A nanobody and its mutants against an IclR-type helix-turn-helix protein

The starting design was a nanobody that sat with its CDR1 and CDR3 loops against an HTH iclR-type domain-containing protein from unclassified Elusimicrobiota. All structures and binding effects described here were computed, and none should be taken as an experimental result.

Target sequence: MPMRMPAPQERNPFADSASMLLRVALSSPDKAWGIRELSRMAGTSPALTILSLRQLQRIGLASRESPTEARFLYPIQLLRDWAAWYAMKPVKYYRFSIDGVTDPNAILNLLSKGRVRLPGPWALTCMAGASLAAPYATFSEVHIHLPRADRIRRSWQDVLRLIPDRLGPIHLIQPYYADSGLYGAQVIRKLPVVSEIQLYLDCYRYPVRGREQAEHILSRVLMPRWRDAR

Starting nanobody: EVQLVESGGGLVQPGGSLTLSCAASGFTFEFYSMAWYRQAPGKKRELVAGIDYEGDTKYMDSVKGRFTISRDNAKNSVYLQMNSLRAEDTAVYYCAAAFFARRIPDYWGQGTLVTVSS

Here is the predicted structure of the unmutated complex.
């Protein structure tokens, strides 16, 4: 029974500014968080922090342990609810190919070689990003989290010799989560890759085996990390 | 594992100069604003100089014109050039990193001692 659906357009705990609370909290989801501590670490105002916790409490995903402390009760369900909400957000992207390059691994090699000349901020996400952080499903497309894509995509086209192609394997994503989507980004094999939280969110909405890849990230990376953080 | 490792501290006479360095690892350096804080005995830790992820700098009033912060994203490093040092600059200096434009640092170094004494 989906009684716990958050309001999609209001200040809800999955919105861009509020999502930093979730990104911080899910680093140690079993922790009793000081509310002031959580606000400070997420870079969110105390008012937004309390509102977001109240919203999560209303849907059973958080509790106030005291006036100054909160816990996140069902972190797996929180992540899945977040992914379901996020899957409804429209995606803005620019799609390309590279002449004579059909192998998606060759695309990753070109990104690695061109990295110093590619303006940012940026990181790999979705199935190709997951192939580096938590390999499971194969990938045929490369998705790049590129918050400033409107401004800098021409430089990307010049550096990589990208050809606009509505059927091409390369997606430059101007994401709903701009800078916050890069929180916890990592470097793997000389490539920037978004956090496993953001990989989960992006893979979950990908139509071909995306949910399987997302659940692999959850079970093989996130849950062990959460256990070890206790 | 995130590490911020400061170096370059030491004993220097008033009017002298030092360069502090901070080597960062374990995170995507270019997504972080970097800063130097200091803490003198019995005092609260205070921001000395910052350089954001785009290269824009800021300084506390008492060090403007004397200290210069810079960063090198290729080496994952941030530097503090300290000139015209005064006894009041004596402190432990800490390197700090904050995600993008966040006001409060996510990571801290262990600190390097600067003593300005004749």
């Amino acid at each position: 029974m989906p009684m716990r659906m958050p309001a999609p357009q209001e200040r809800n705990p999955f919105a861009d500014s509020a999502s930093m609370l979730l990104r911080v909290a899910l680093s140690s989801p079993d922790k009793a968080w000081g509310i002031r501590e959580l606000s400070r670490m997420a870079g969110t105002s105390p008012a937004l922090t309390i509102l977001s916790l109240r919203q999560l409490q209303r849907i059973g995903l958080a509790s106030r342990e005291s006036p100054t402390e909160a816990r996140f009760l069902y972190p797996i369900q929180l992540l899945r609810d977040w992914a379901a909400w996020y899957a409804m957000k429209p995606v803005k992207y620019y799609r390309f190919s590279i002449d004579g390059v059909t192998d998606p691994n060759a695309i990753l090699n070109l990104l690695s070689k061109g990295r110093v000349r590619l303006p940012g901020p940026w990181a790999l996400t979705c199935m190709a990003g997951a192939s580096l952080a938590a390999p499971y499903a194969t990938f045929s497309e490369v998705h790049i989290h590129l918050p400033r894509a409107d401004r800098i995509r021409r430089s990307w086209q010049d550096v990589l010799r990208l050809i606009p192609d509505r059927l091409g394997p390369i997606h430059l994503i101007q994401p709903y989560y701009a800078d916050s989507g890069l929180y916890g980004a990592q470097v793997i094999r000389k490539l920037p890759v978004v956090s496993e939280i953001q990989l989960y969110l992006d893979c979950y909405r990908y139509p071909v085996r995306g949910r399987e890849q997302a659940e692999h990230i959850l079970s093989r990376v996130l849950m062990p990390r959460w256990r070890d953080a206790r | 594992e995130v590490q911020l490792v400061e170096s370059g501290g030491g004993l220097v006479q008033p009017g002298g100069s030092l360069t502090l360095s901070c080597a960062a690892s374990g995170f995507t350096f270019e997504f972080y604003s970097m800063a130097w804080y200091r803490q003198a005995p019995g005092k609260k830790r205070e921001l000395v100089a910052g350089i954001d992820y785009e290269g824009d700098t800021k300084y506390m009033d008492s060090v403007k014109g004397r200290f210069t912060i810079s960063r090198d994203n290729a080496k994952n490093s941030v530097y503090l050039q300290m000139n015209s040092l005064r006894a009041e600059d004596t402190a432990v200096y800490y390197c700090a990193a904050a995600f993008f434009a966040r006001r409060i640092p996510d990571y801290w170094g262990q600190g390097t001692l600067v003593t300005v004494s004749s």

Numbering is sequential along each chain, with no antibody scheme. In CDR1, T28 hydrogen-bonded to the backbone of target A185, and E30 formed a salt bridge with target R115. The nanobody's F31, along with F99 and F100 from CDR3, gathered around target L182 on a largely nonpolar surface. Further along CDR3, R102 and I104 lay against the target helix carrying R40 to A42.

The first mutant, R102A in CDR3, ranked far worse than the start. The arginine had hydrogen-bonded to the backbone of target R40 and M41 and rested against M41 and A42. Alanine has neither that reach nor side-chain donors, which may explain the loss, but the mutant could not be placed reliably on the target.

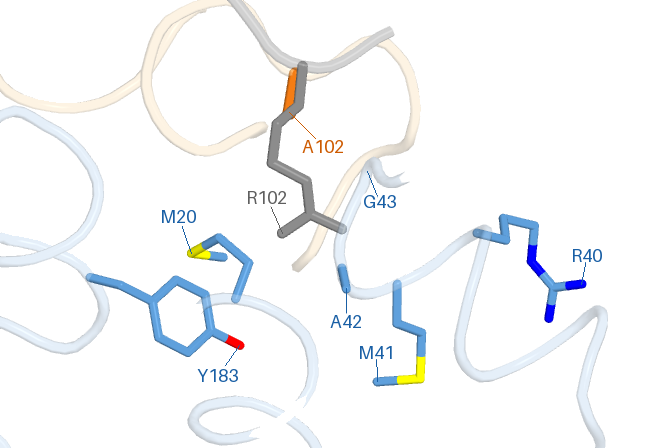
R102A near target M20, R40 to G43 and Y183, with the old side chain gray, the new one orange and target residues blue. Only one of the repeated predictions is pictured each time, with dashes for its possible hydrogen bonds; the text follows the consensus of the predictions, so the two can differ.

F99K, also made from the start, was strongly disfavored by the calculation. The ring had lain against target D179, L182 and Y183, and with lysine no dependable binding geometry emerged. A positive charge near D179 was presumably a poor trade for covering the leucine and tyrosine.

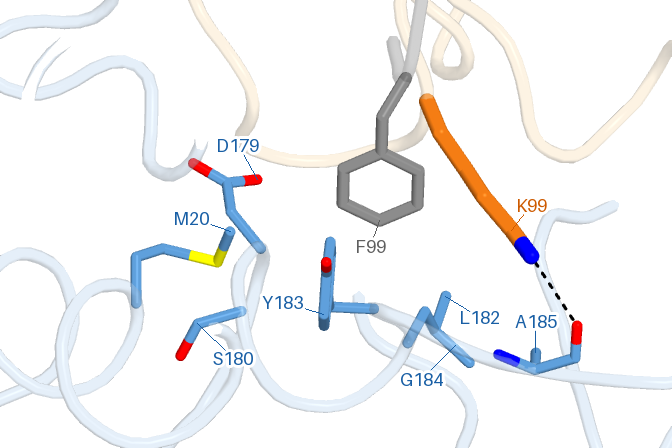
F99K with target M20, D179, L182, Y183 and their neighbors.

With F31L in CDR1, predicted affinity fell far below that of the start. Phenylalanine had spanned target P121, W122, L182 and A185. Leucine may be too small to cover that patch, although the modelled complex was too uncertain to show its contacts.

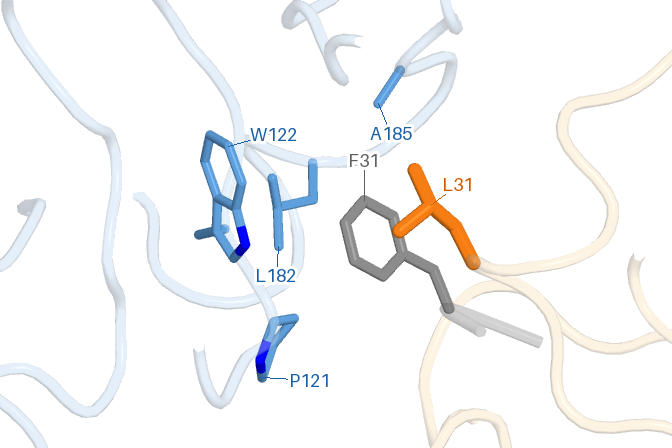
F31L with target P121, W122, L182 and A185.

I104V in CDR3 ranked about level with the start and was not kept. Isoleucine had leaned on target R40, which the shorter valine only grazed, and the nanobody's R102 stopped packing against target M41. Neither contact seemed to count for much.

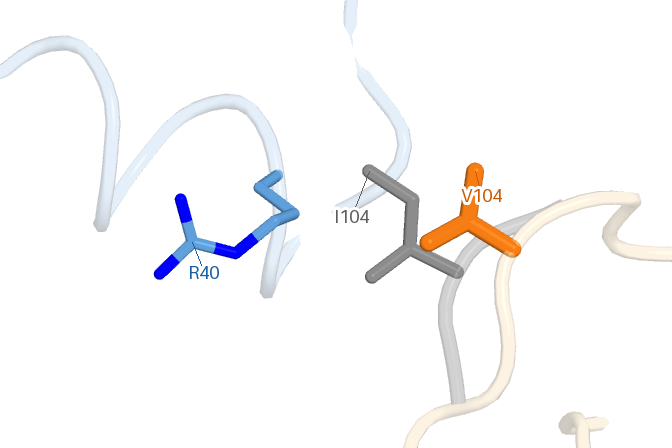
I104V beside target R40.

T28I in CDR1 came out ahead in the prediction and became the best design so far. It exchanged the hydrogen bond to the target's A185 backbone for packing against A185, Q186, V187 and P192, suggesting that this surface suits a larger, nonpolar side chain. Elsewhere, E54 in CDR2 gained salt bridges to target R148 and R151, while the nanobody's R102 lost its packing against target M41, so the effect may not have been wholly local.

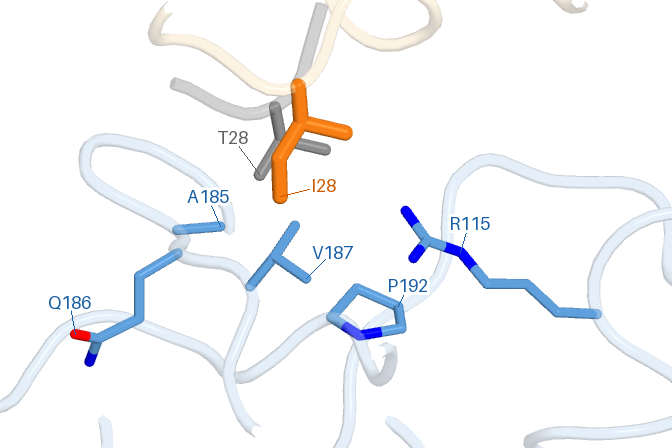
T28I with target R115, A185, Q186, V187 and P192.

Adding A101R to the T28I design left predicted affinity essentially unchanged, and alanine stayed. Neither side chain made a lasting contact from this CDR3 position. The nanobody's I104 came away from target R40 at no evident cost.

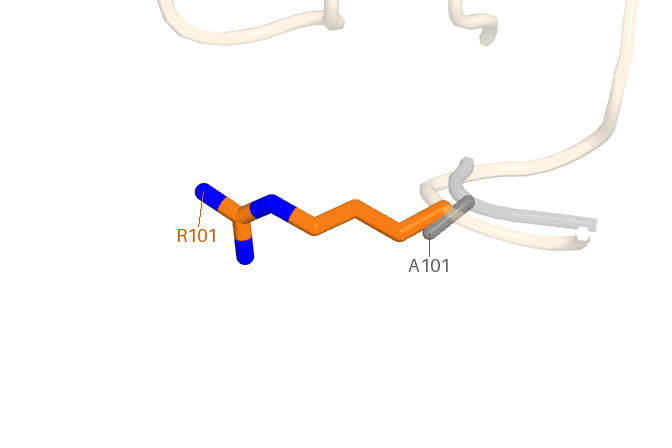
A101R, with no target residue close enough to draw.

F100R ranked worse than the T28I design. Phenylalanine had covered target P121, D179 and L182. Arginine stayed against D179, formed a salt bridge with it and hydrogen-bonded to the backbone of target A178, but left the proline and leucine. The nanobody's E54 also lost its salt bridges, and its F99 lost contact with D179. The new polar interactions apparently did not repay these losses.

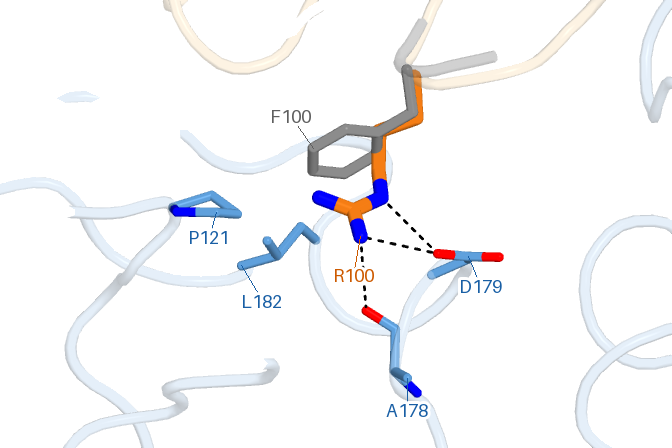
F100R with target P121, A178, D179 and L182.

The calculation neither favored nor disfavored I104E, so the T28I design stood. Glutamate might have paired with target R40, which isoleucine had touched, but it found no stable partner. As with valine, the side chain at 104 appeared to matter little.

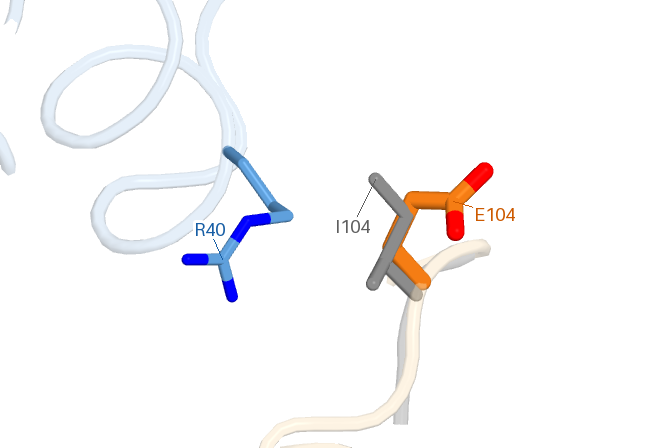
I104E beside target R40.

Predicted affinity rose with F100M, which joined T28I in the best design so far. Methionine touched the same target residues as phenylalanine, P121, D179 and L182, so the contacts alone do not explain the gain. Its flexible, unbranched chain may have settled more comfortably among them.

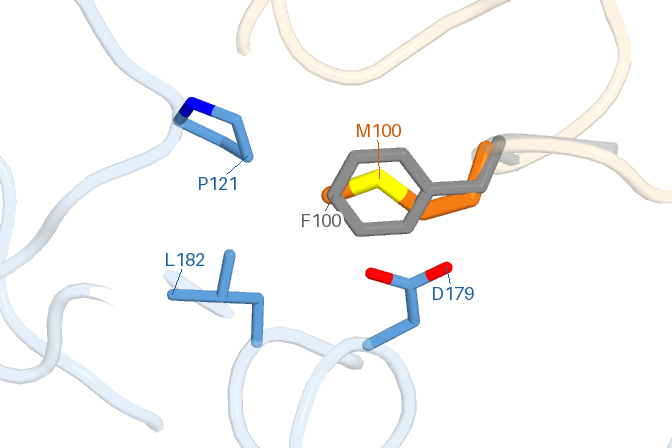
F100M with target P121, D179 and L182.

On that background, F31W came out far behind in the prediction. Tryptophan kept the phenylalanine's contacts with target P121, L182 and A185 and also reached W122 and P192. However, the nanobody's I28 lost target Q186, and its E54 lost the salt bridge to target R148. The bulkier ring may have shifted the neighboring loops, a reminder that touching more residues need not mean fitting better.

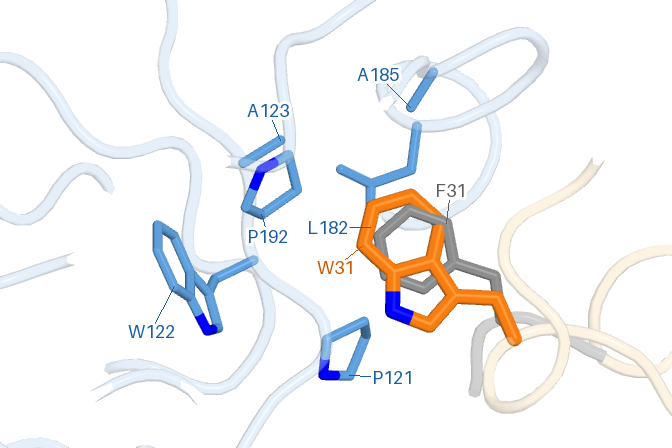
F31W with target P121, W122, A123, L182, A185 and P192.

M100I was disfavored relative to the best design so far. Isoleucine held on to target D179 but gave up methionine's contacts with P121 and L182. Being hydrophobic was apparently not enough: this shorter, branched side chain missed the same nonpolar surface that arginine had.

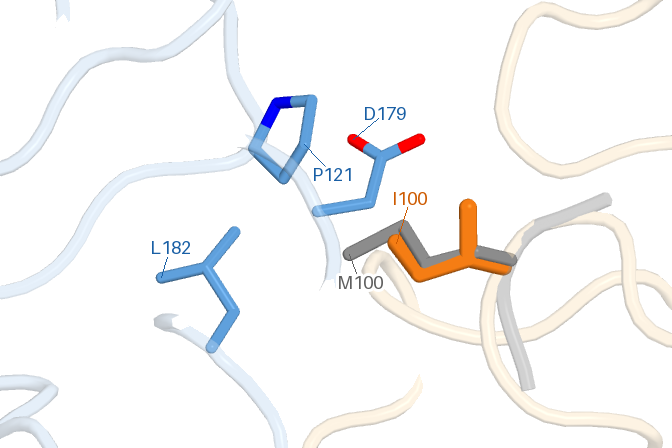
M100I with target P121, D179 and L182.

E54D in CDR2 lowered predicted affinity and was set aside. Glutamate had bridged to target R148 and R151, whereas aspartate paired only with R148. The charge was the same, so the likely cause was the reach lost with one methylene group.

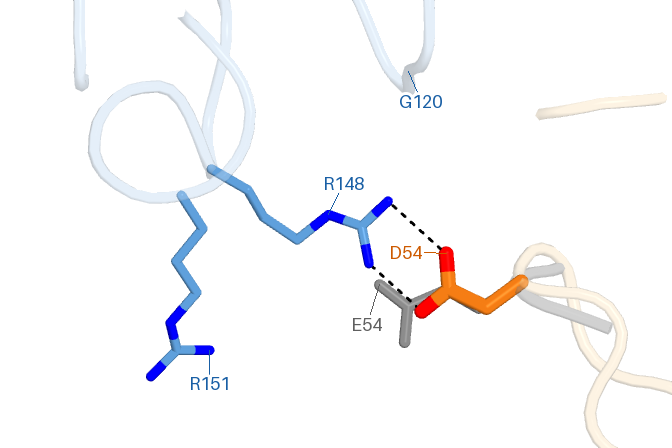
E54D with target G120, R148 and R151.

Next door, Y53D ranked far worse than the best design so far. Tyrosine had both packed against target R148 and hydrogen-bonded to it. Aspartate formed a salt bridge instead, and the nanobody's E54 gained packing against the same arginine. A broad ring alongside R148 was probably worth more than another ion pair, which carries the cost of stripping water from charged groups.

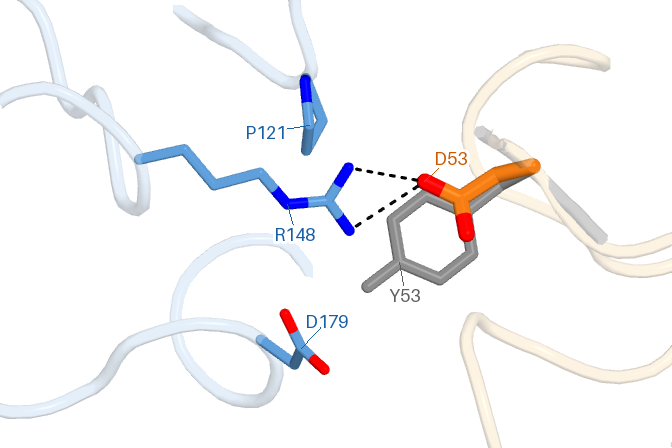
Y53D with target P121, R148 and D179.

R102Y made no appreciable difference to the ranking, and arginine was retained. In this background the arginine had hydrogen-bonded to the backbone of target M41 and A42 and rested on A42, while tyrosine lay against target M20. Taken with the alanine mutant, this suggests that position 102 benefits from a large side chain that reaches the target, charged or not.

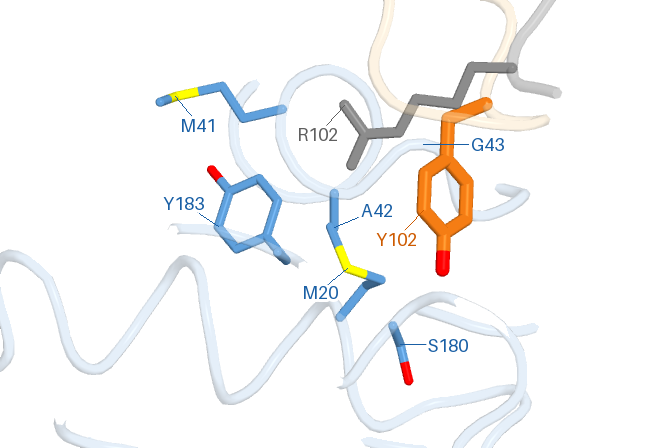
R102Y with target M20, M41 to G43, S180 and Y183.

D106S in CDR3 was favored by the calculation and was carried forward with T28I and F100M. Aspartate had made no persistent contact. Serine hydrogen-bonded to the backbone of target R40 and M41, engaged R40 through its own backbone, and packed against M41. Nearby, the nanobody's F99 and R102 gained contact with target M20, and R102 reached target G43 but lost its hydrogen bond to M41. The nanobody's M100 slipped off target L182. A small, neutral residue probably let the loop approach the end of this helix, where backbone carbonyls would tend to repel a carboxylate.

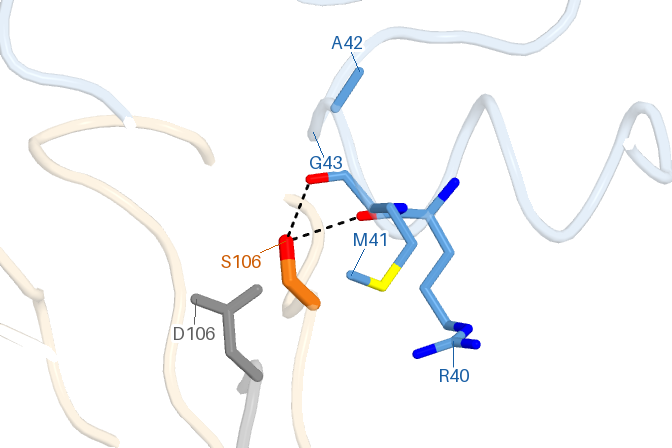
D106S with target R40, M41, A42 and G43.

F31L, now made in the design carrying S106, ranked worse than that design. Leucine kept target P121 and L182 but did not reach A185, while the nanobody's M100 regained L182. The penalty was milder than in the starting design, perhaps because the rest of the interface now held the nanobody in place.

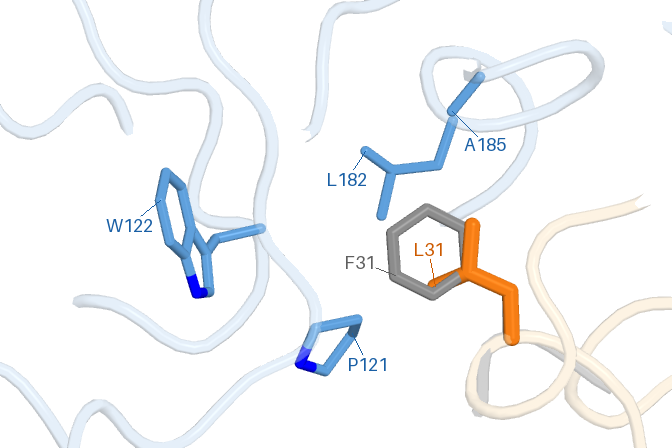
F31L in the S106 background, with target P121, W122, L182 and A185.

The best design overall combined T28I, F100M and D106S. It ranked far better than the start, and its interface was predicted with confidence.

Final nanobody: EVQLVESGGGLVQPGGSLTLSCAASGFIFEFYSMAWYRQAPGKKRELVAGIDYEGDTKYMDSVKGRFTISRDNAKNSVYLQMNSLRAEDTAVYYCAAAFMARRIPSYWGQGTLVTVSS

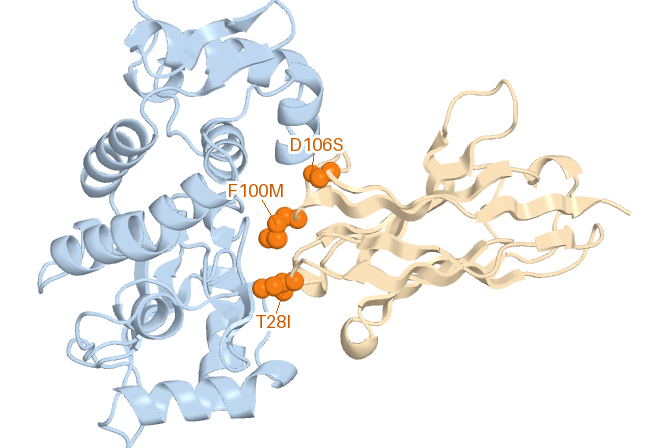
The final complex, with the target pale blue, the nanobody pale orange and the side chains from T28I, F100M and D106S as orange spheres.

Against this target, the predictions favored well-fitted nonpolar side chains over the surface around P121, L182 and A185. On the nanobody, that meant phenylalanine at 31 and 99, methionine at 100, and isoleucine at 28 to extend the packing toward target V187. Around this core, they favored tyrosine at 53 against target R148, glutamate at 54 to reach target R151, a large residue such as arginine or tyrosine at 102, and serine at 106 against the backbone of target R40 and M41. The salt bridge from E30 to target R115 was still present in the final design, but its value was never tested. Nanobody positions 101 and 104 tolerated the substitutions tried.

The predictions argued against a smaller or larger side chain at 31, a branched one at 100, and shortening at 54 or 102. They also disfavored trading the packing at 53, 99 or 100 for a charge, even where the target offered an opposite charge close by.